Q: What surface of the target does the binder cover?

A: The target is a MIF4G domain-containing protein from the bony vertebrates (Euteleostomi). The binder, a 65-residue miniprotein, lays its first and third helices over a largely hydrophobic patch of helix and loop near the start of the target sequence. The structures are computed rather than measured, as is every verdict that binding rises, falls or holds steady.

Q: The target sequence is: MRARSIQEWVCYVTFICNVFDYLKVNNMPMVALVHPVYDCMMRLAQPDALKNEEEVDCLVLQLHRIGDQLEKANSQRMDELFFLLRDGFLLQEGLTSMARLLLLEILEFRAGGWMLSSTANKYYYSEISD

The binder starts as: SSVRENLRIFFSLLRPHLKPIGIPGADEIVRTLKERALRELEDADDPNEDLEEVVMSIIEPVANR

The predicted pose of the binder on its target:
Amino acid sequence: MRARSIQEWVCYVTFICNVFDYLKVNNMPMVALVHPVYDCMMRLAQPDALKNEEEVDCLVLQLHRIGDQLEKANSQRMDELFFLLRDGFLLQEGLTSMARLLLLEILEFRAGGWMLSSTANKYYYSEISD
Amino acid sequence: SSVRENLRIFFSLLRPHLKPIGIPGADEIVRTLKERALRELEDADDPNEDLEEVVMSIIEPVANR
């Protein structure tokens, strides 16, 4: 999927995450989507994808929306994902400044229980705006 | 709630993504799949379980296009 077109790939990831977020069975996400969604997130977390700001934007956006639900559904896969994101933030060369900042933001977001404090919000969003 | 409403939500999400993926006739495809899916699910013994199967049968071919 990704090899054909980054735009089509990002569009597909957005679609599957929208289905996960909006389509509830007994007030719960559809179980069959949990692993496919994680597979998409893991692909966005690979070193080659982390160099592409469009893919990092997509990853961080979807994790803001459905990360808590995904962790409740399978915490082990969330740990695997965040090992990749932490390694990317700490070790990967060639990241843009924006990508590095987004990775730091999502690492803090998960650590804070999938929410931003008012202090973290001011740091990430007012300083970036400047 | 109902299986019918869940199908409406699913197809409303699917339709805009078919056009960027480049599938011509997206409106006709959505209409045909929705009508078929509704017919299959209205008399099902466990409509929510069958809903999941229907959704995945559509999502997986889209991913492999």
């Amino acid at each position: 999927m990704r090899a054909r077109s980054i735009q089509e790939w990002v569009c597909y990831v957005t679609f599957i995450c929208n289905v996960f977020d909006y389509l509830k069975v007994n007030n719960m996400p559809m179980v069959a989507l949990v692993h496919p969604v994680y597979d998409c997130m893991m692909r966005l977390a690979q070193p080659d994808a982390l160099k592409n700001e469009e893919e990092v934007d997509c990853l961080v956006l979807q994790l803001h929306r459905i990360g808590d639900q995904l962790e409740k559904a399978n915490s082990q896969r969330m740990d695997e994902l965040f090992f990749l994101l932490r390694d990317g933030f700490l070790l990967q060369e060639g990241l843009t400044s924006m990508a590095r900042l987004l990775l730091l933001e999502i690492l803090e977001f998960r650590a804070g229980g999938w929410m931003l404090s008012s202090t973290a919000n001011k740091y990430y969003y007012s300083e970036i705006s400047d | 709630s109902s299986v019918r409403e869940n199908l409406r939500i699913f197809f409303s999400l699917l339709r805009p993504h078919l056009k960027p993926i480049g599938i011509p006739g997206a409106d006709e495809i959505v209409r045909t799949l929705k009508e078929r899916a509704l017919r299959e699910l209205e008399d099902a013994d466990d409509p929510n379980e069958d809903l999941e199967e229907v959704v995945m049968s559509i999502i997986e071919p889209v991913a492999n296009r």

Should I59V be considered a predicted gain-of-binding variant?

A: No, predicted binding is neutral. Ile59, in the binder's third helix, rests against the target's Phe15. Valine keeps that contact and also meets the target's Ile16, so either branched hydrophobic residue seems to suit. The starting design remains the parent sequence.

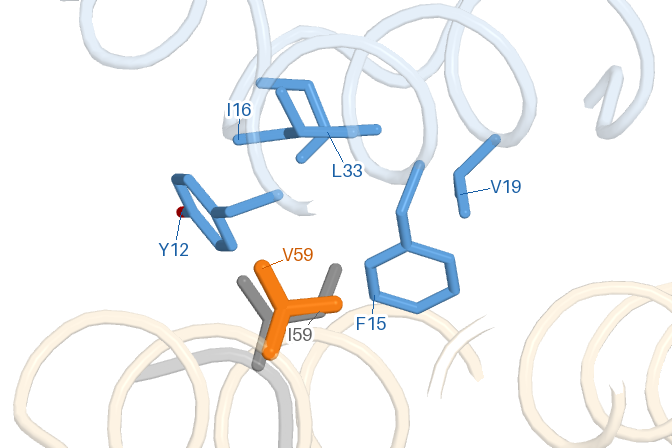
I59V near the target's Phe15 and Ile16, with the old side chain gray, the new one orange and target residues blue. In every panel, a dashed line is a polar contact in that particular model; the description keeps to bonds found in a majority of the models.

Q: Does H17Y/I59V confer improved recognition of the target in the model?

A: Yes, modelled recognition improves, and this becomes the parent sequence. His17, in the first helix, touches the target's Cys11 and Phe15 and hydrogen-bonds to the Cys11 backbone. Tyrosine gives up the bond but extends the packing to the target's Tyr12. The binder's Ile9 and Ile21 also pick up the target's Tyr22 and Cys11, respectively. Since I59V alone is neutral, the larger ring probably supplies the gain.

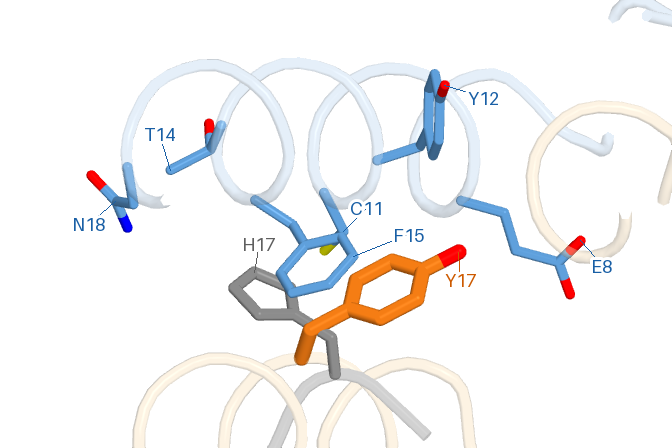
H17Y with the target's Cys11, Tyr12 and Phe15.

Q: Is predicted binding enhanced by the I21V/V55A variant?

A: No, it is greatly diminished, and no reliable bound structure emerges. In the parent sequence, Ile21 of the first helix lies against the target's Glu8 and Cys11, and Val55 of the third against its Met30. Both mutations trim hydrophobic side chains, and this pair cannot show which matters.

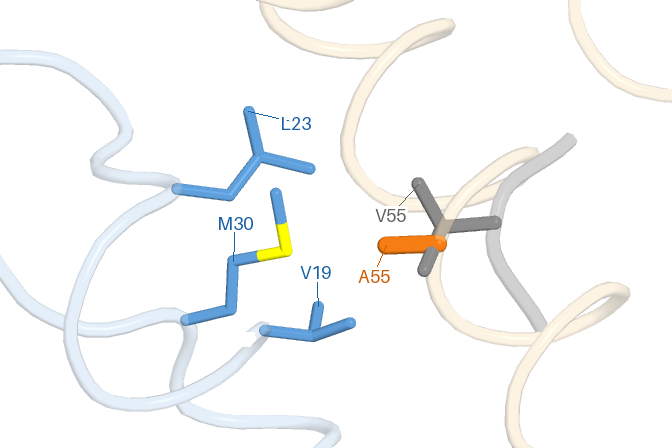
V55A near the target's Val19, Leu23 and Met30.

Q: Should P20A count as a gain-of-binding variant in the predictions?

A: Yes, it is predicted to gain a great deal, and it is carried forward. Pro20 only grazes the target's Gln7 and Cys11, whereas Ala20 forms a backbone hydrogen bond to Gln7. The binder's Val59 gains one to the target's Tyr12, while its Glu52 loses one to the target's Ala32. Proline lacks an amide hydrogen and distorts helices, so alanine may let the first helix sit better.

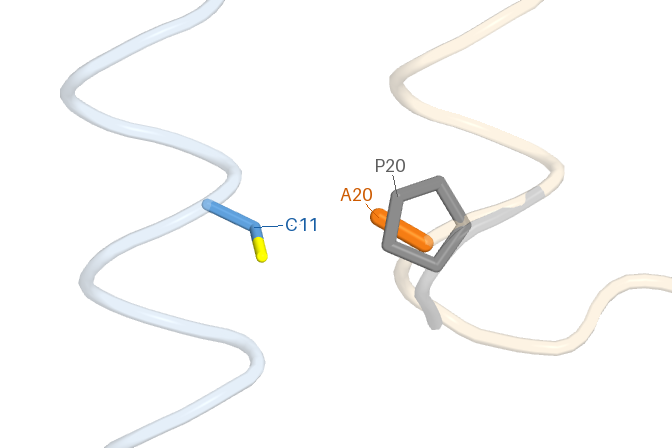
P20A beside the target's Cys11.

Q: Does V55A/V62F improve predicted recognition?

A: No; predicted recognition is unaffected, and the parent sequence stays. Ala55 still reaches the target's Met30. Near the end of the third helix, Phe62 meets the target's Tyr12, where valine has no lasting contact, but the binder's Leu51 leaves Met30. The tolerance of alanine here points tentatively to I21V as the cause of the earlier loss.

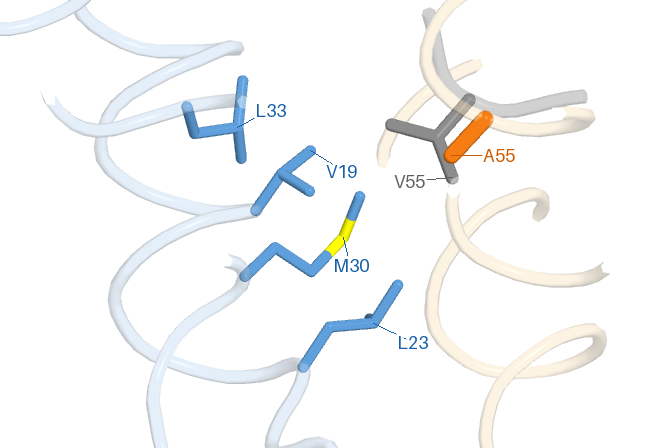
V55A with the target's Val19, Leu23, Met30 and Leu33.

Q: Is binding expected to be enhanced by L13F/R65S?

A: No, it is expected to be essentially unaltered, so neither mutation is kept. Leu13, in the first helix, fits among the target's Phe15, Asn18, Val19 and Tyr22. Phenylalanine retains all but Val19, suggesting that either hydrophobic shape serves. At the binder's tail, Arg65 has no stable partner, and serine merely brushes the target's Arg4.

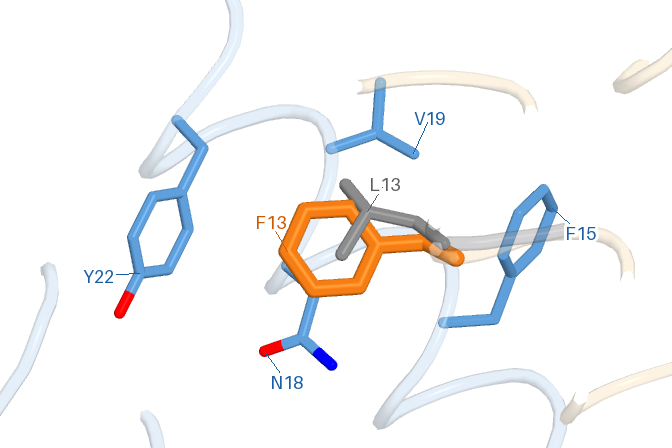
L13F among the target's Phe15, Asn18, Val19 and Tyr22.

Q: Should L14F/V30A be considered a predicted gain-of-binding variant?

A: No, computed binding is neutral, and the parent sequence stands. Position 14 in the first helix leans on the target's Phe15 as either leucine or phenylalanine, so the ring finds no new partner. Position 30, in the binder's second helix, makes no consistent target contact before or after.

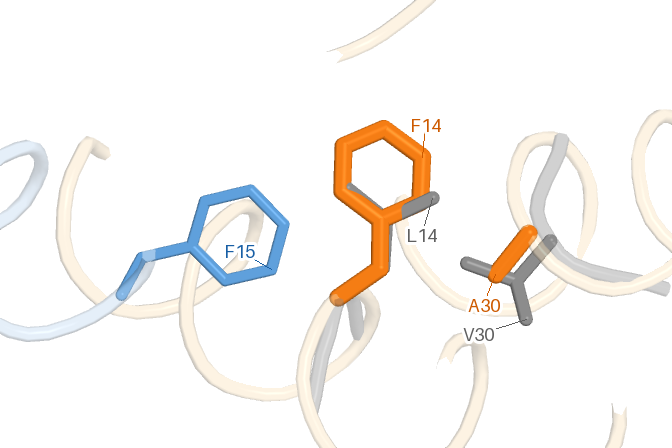
L14F/V30A, shown with the target's Phe15.

Q: Does Y17E/E52R confer improved recognition in the model?

A: No, modelled recognition worsens sharply, leaving no trustworthy placement of the binder. Tyr17 normally covers the target's Cys11, Tyr12 and Phe15, and glutamate would put a charge on that mostly nonpolar surface. E52R reverses the charge of a third-helix residue lying against the target's Met30 and Ala32. Either could be responsible.

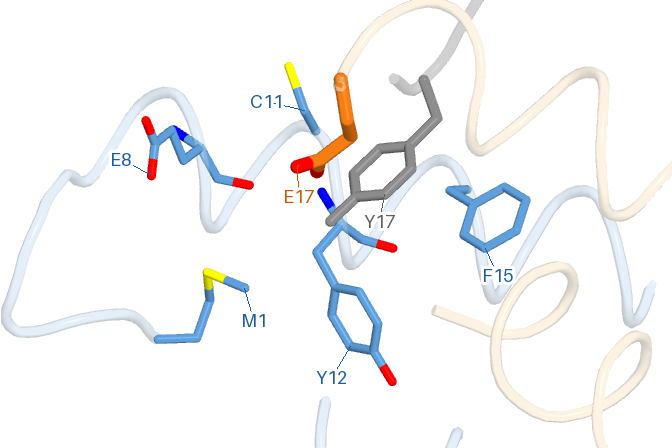
Y17E laid onto the parent sequence's pose, near the target's Glu8, Cys11, Tyr12 and Phe15.

Q: Is predicted binding enhanced by I21W/V55A?

A: No, it is greatly diminished, with no dependable complex to inspect. Because V55A is tolerated alongside V62F, suspicion falls on the binder's position 21. Valine and tryptophan both accompany large losses, so the spot by the target's Glu8 and Cys11 may need isoleucine's particular size and shape. Neither is tested alone, however.

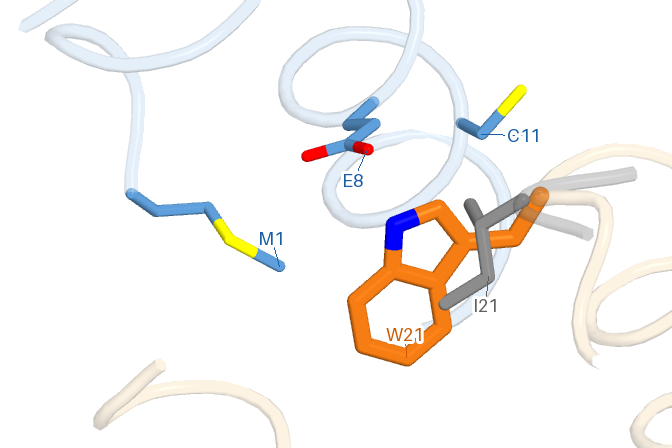
I21W near the target's Met1, Glu8 and Cys11.

Q: Is N48M a gain-of-binding variant, according to the predictions?

A: No, predicted binding is neutral, and asparagine stays. Asn48, early in the third helix, only skims the target's Val25. Methionine makes fuller hydrophobic contact with that loop residue, but the binder's Val59 loses its bond to the target's Tyr12. Extra packing at this edge seems to bring no net benefit.

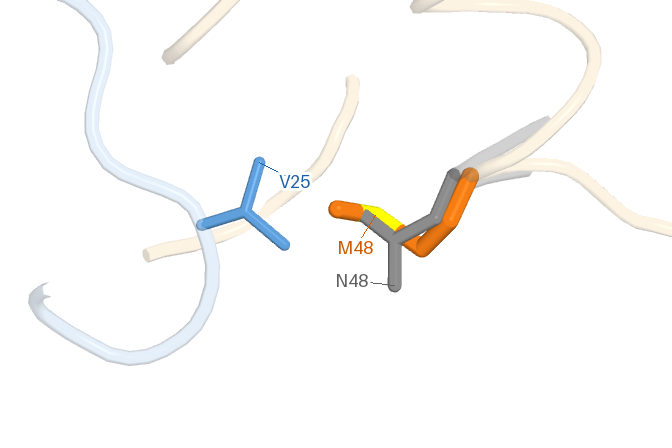
N48M beside the target's Val25.

Q: Does V59W/A63M improve computed recognition?

A: No, computed recognition worsens greatly. Trp59 keeps valine's contacts with the target's Phe15 and Ile16, adds Val19 and Leu33, and trades the hydrogen bond to Tyr12 for packing. Met63 also reaches that tyrosine, which alanine does not steadily touch. Yet the binder's Ile21 loses the target's Cys11, and its Leu51 loses the target's Met30. The added bulk may shift the binder out of position, though the contacts alone do not explain so large a drop.

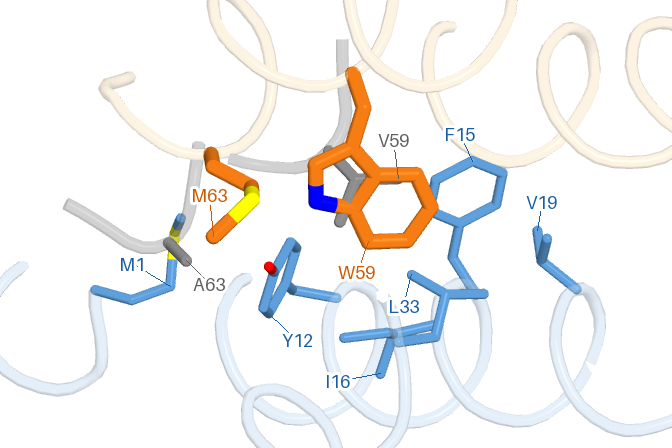
V59W/A63M with the target's Tyr12, Phe15, Ile16, Val19 and Leu33.

Q: Is modelled binding enhanced by the L51Q variant?

A: No, it is essentially unaltered, and leucine is retained. Both residues lie against the target's Met30 from the third helix. The position may be exposed enough for glutamine to pack with its carbon chain while its amide faces water.

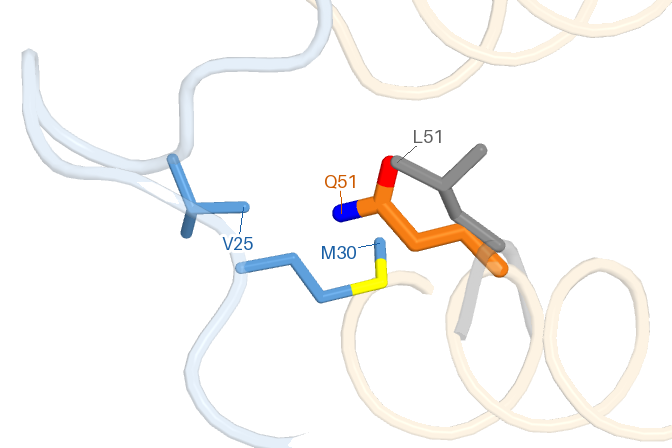
L51Q near the target's Val25 and Met30.

Q: Should Y17K be considered a predicted gain-of-binding variant?

A: No, it is predicted to lose binding heavily, and its bound arrangement is uncertain. This lone mutation replaces the ring covering the target's Cys11, Tyr12 and Phe15 with a flexible, charged chain. Together with the histidine, tyrosine and glutamate results, it suggests that the site favors a broad, uncharged ring.

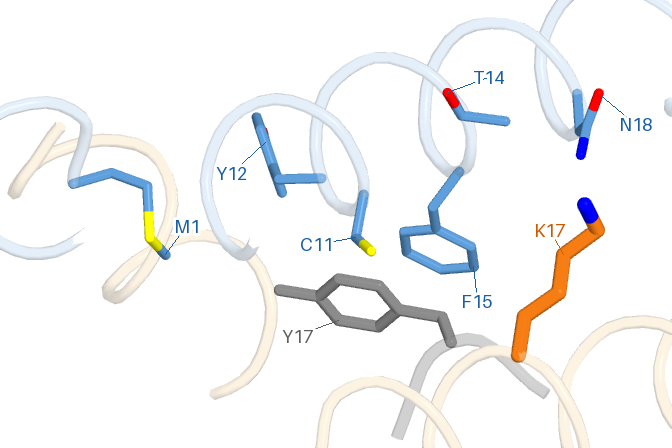
Y17K laid onto the parent sequence's pose, near the target's Cys11, Tyr12 and Phe15.

Q: Does A20T/L51Y confer improved recognition in the model?

A: No, modelled recognition worsens. Thr20 lacks alanine's bond to the target's Gln7 and scarcely meets its Cys11. Tyr51 keeps the target's Met30 and adds Leu23 and Val25, while the binder's Asn6 loses its packing against that leucine. Threonine is less suited to helices than alanine, and tyrosine may crowd the target's loop, but their effects cannot be separated.

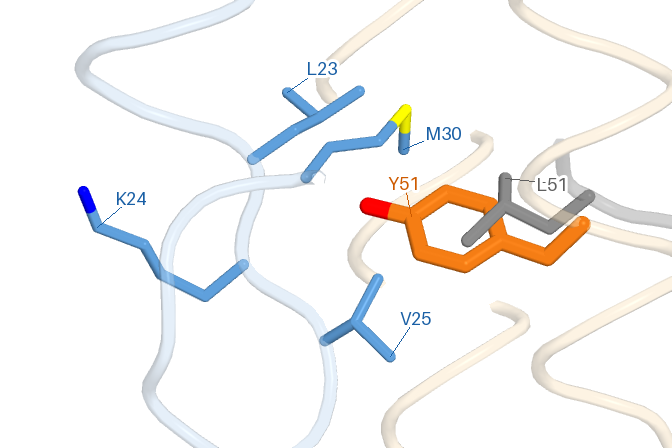
L51Y with the target's Leu23, Lys24, Val25 and Met30.

Q: Is predicted binding enhanced by F10H/A20L?

A: No, it is greatly diminished, and no convincing complex forms. Phe10, in the first helix, sits against the target's Phe15, Val19 and Leu23, a greasy surface likely to suit polar histidine poorly. Leucine adds bulk where Ala20 approaches the target's Gln7. Either mutation, or both, could account for the loss.

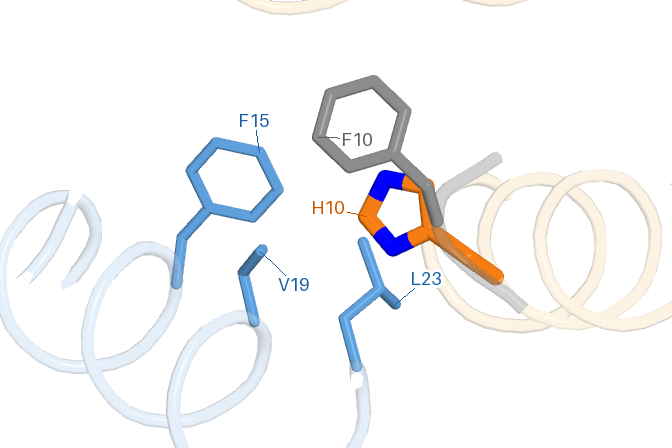
F10H laid onto the parent sequence's pose, with the target's Phe15, Val19 and Leu23.

Q: Should N6E/P61A be considered a predicted gain-of-binding variant?

A: Yes, it is predicted to gain binding, and it becomes the parent sequence. Glu6, in the first helix, keeps asparagine's hydrogen bond to the backbone of the target's Lys24 but drops the contact with its Leu23. Position 61 has no steady target contact either way. The binder's Asn48 gains a bond to the target's Asn26, while Ala20 and Val59 lose their backbone bonds and Val59 leaves the target's Phe15.

These contacts do not readily explain the gain. Glutamate may benefit from the nearby lysine's charge, or removing proline may steady the third helix, but neither mutation is isolated.

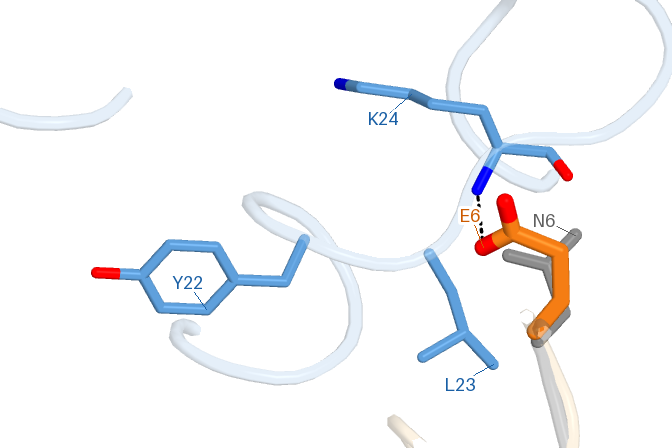
N6E near the target's Tyr22, Leu23 and Lys24.

Q: Which design is best overall?

A: That last variant, which is predicted to bind far better than the start and has a confidently modelled interface. It carries N6E/H17Y/P20A/I59V/P61A.

Its sequence is: SSVREELRIFFSLLRPYLKAIGIPGADEIVRTLKERALRELEDADDPNEDLEEVVMSIVEAVANR

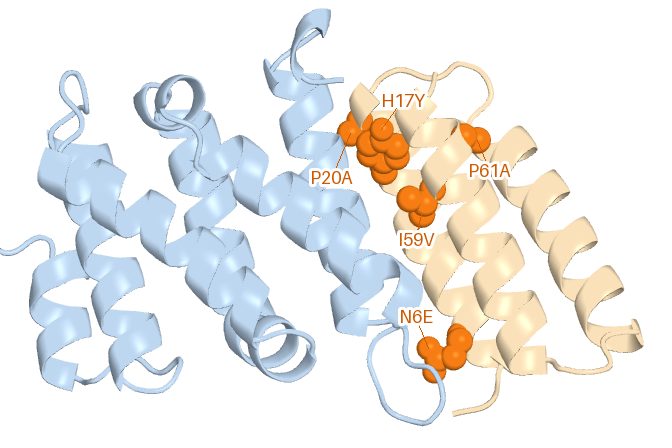
The whole final complex, with the target pale blue, the binder pale orange and side chains that differ from the start as orange spheres.

Q: What does this target want from a binder?

A: The predictions favor a hydrophobic first-helix face centered on the target's Phe15. The binder's Ile9, Phe10, Leu13 and Leu14 cover that residue and the stretch out to the target's Leu23, with phenylalanine apparently acceptable at 13 and 14. The binder does best with tyrosine at 17, alanine at 20 and isoleucine at 21. Alanine's value probably lies in its small size and fit to a helix, since its hydrogen bond is absent from the best design.

In the third helix, binder positions 51, 52, 55 and 56 cover the target's Met30, Ala32 and Leu33, with some latitude at 51 and 55. Val62 and Ala63 meet the target's Tyr12, and isoleucine or valine suits 59. Polar contacts line the rim: binder Glu6 with target Lys24, binder Asn48 with target Asn26, and binder Arg65 in a salt bridge with target Glu8, despite the like charge of target Arg4 nearby.

The predictions most clearly disfavor lysine at 17 and proline at 20. On the weaker evidence of paired mutations, they also argue against glutamate at 17, histidine at 10, larger residues at 20, resizing 21, and added bulk at 59 and 63.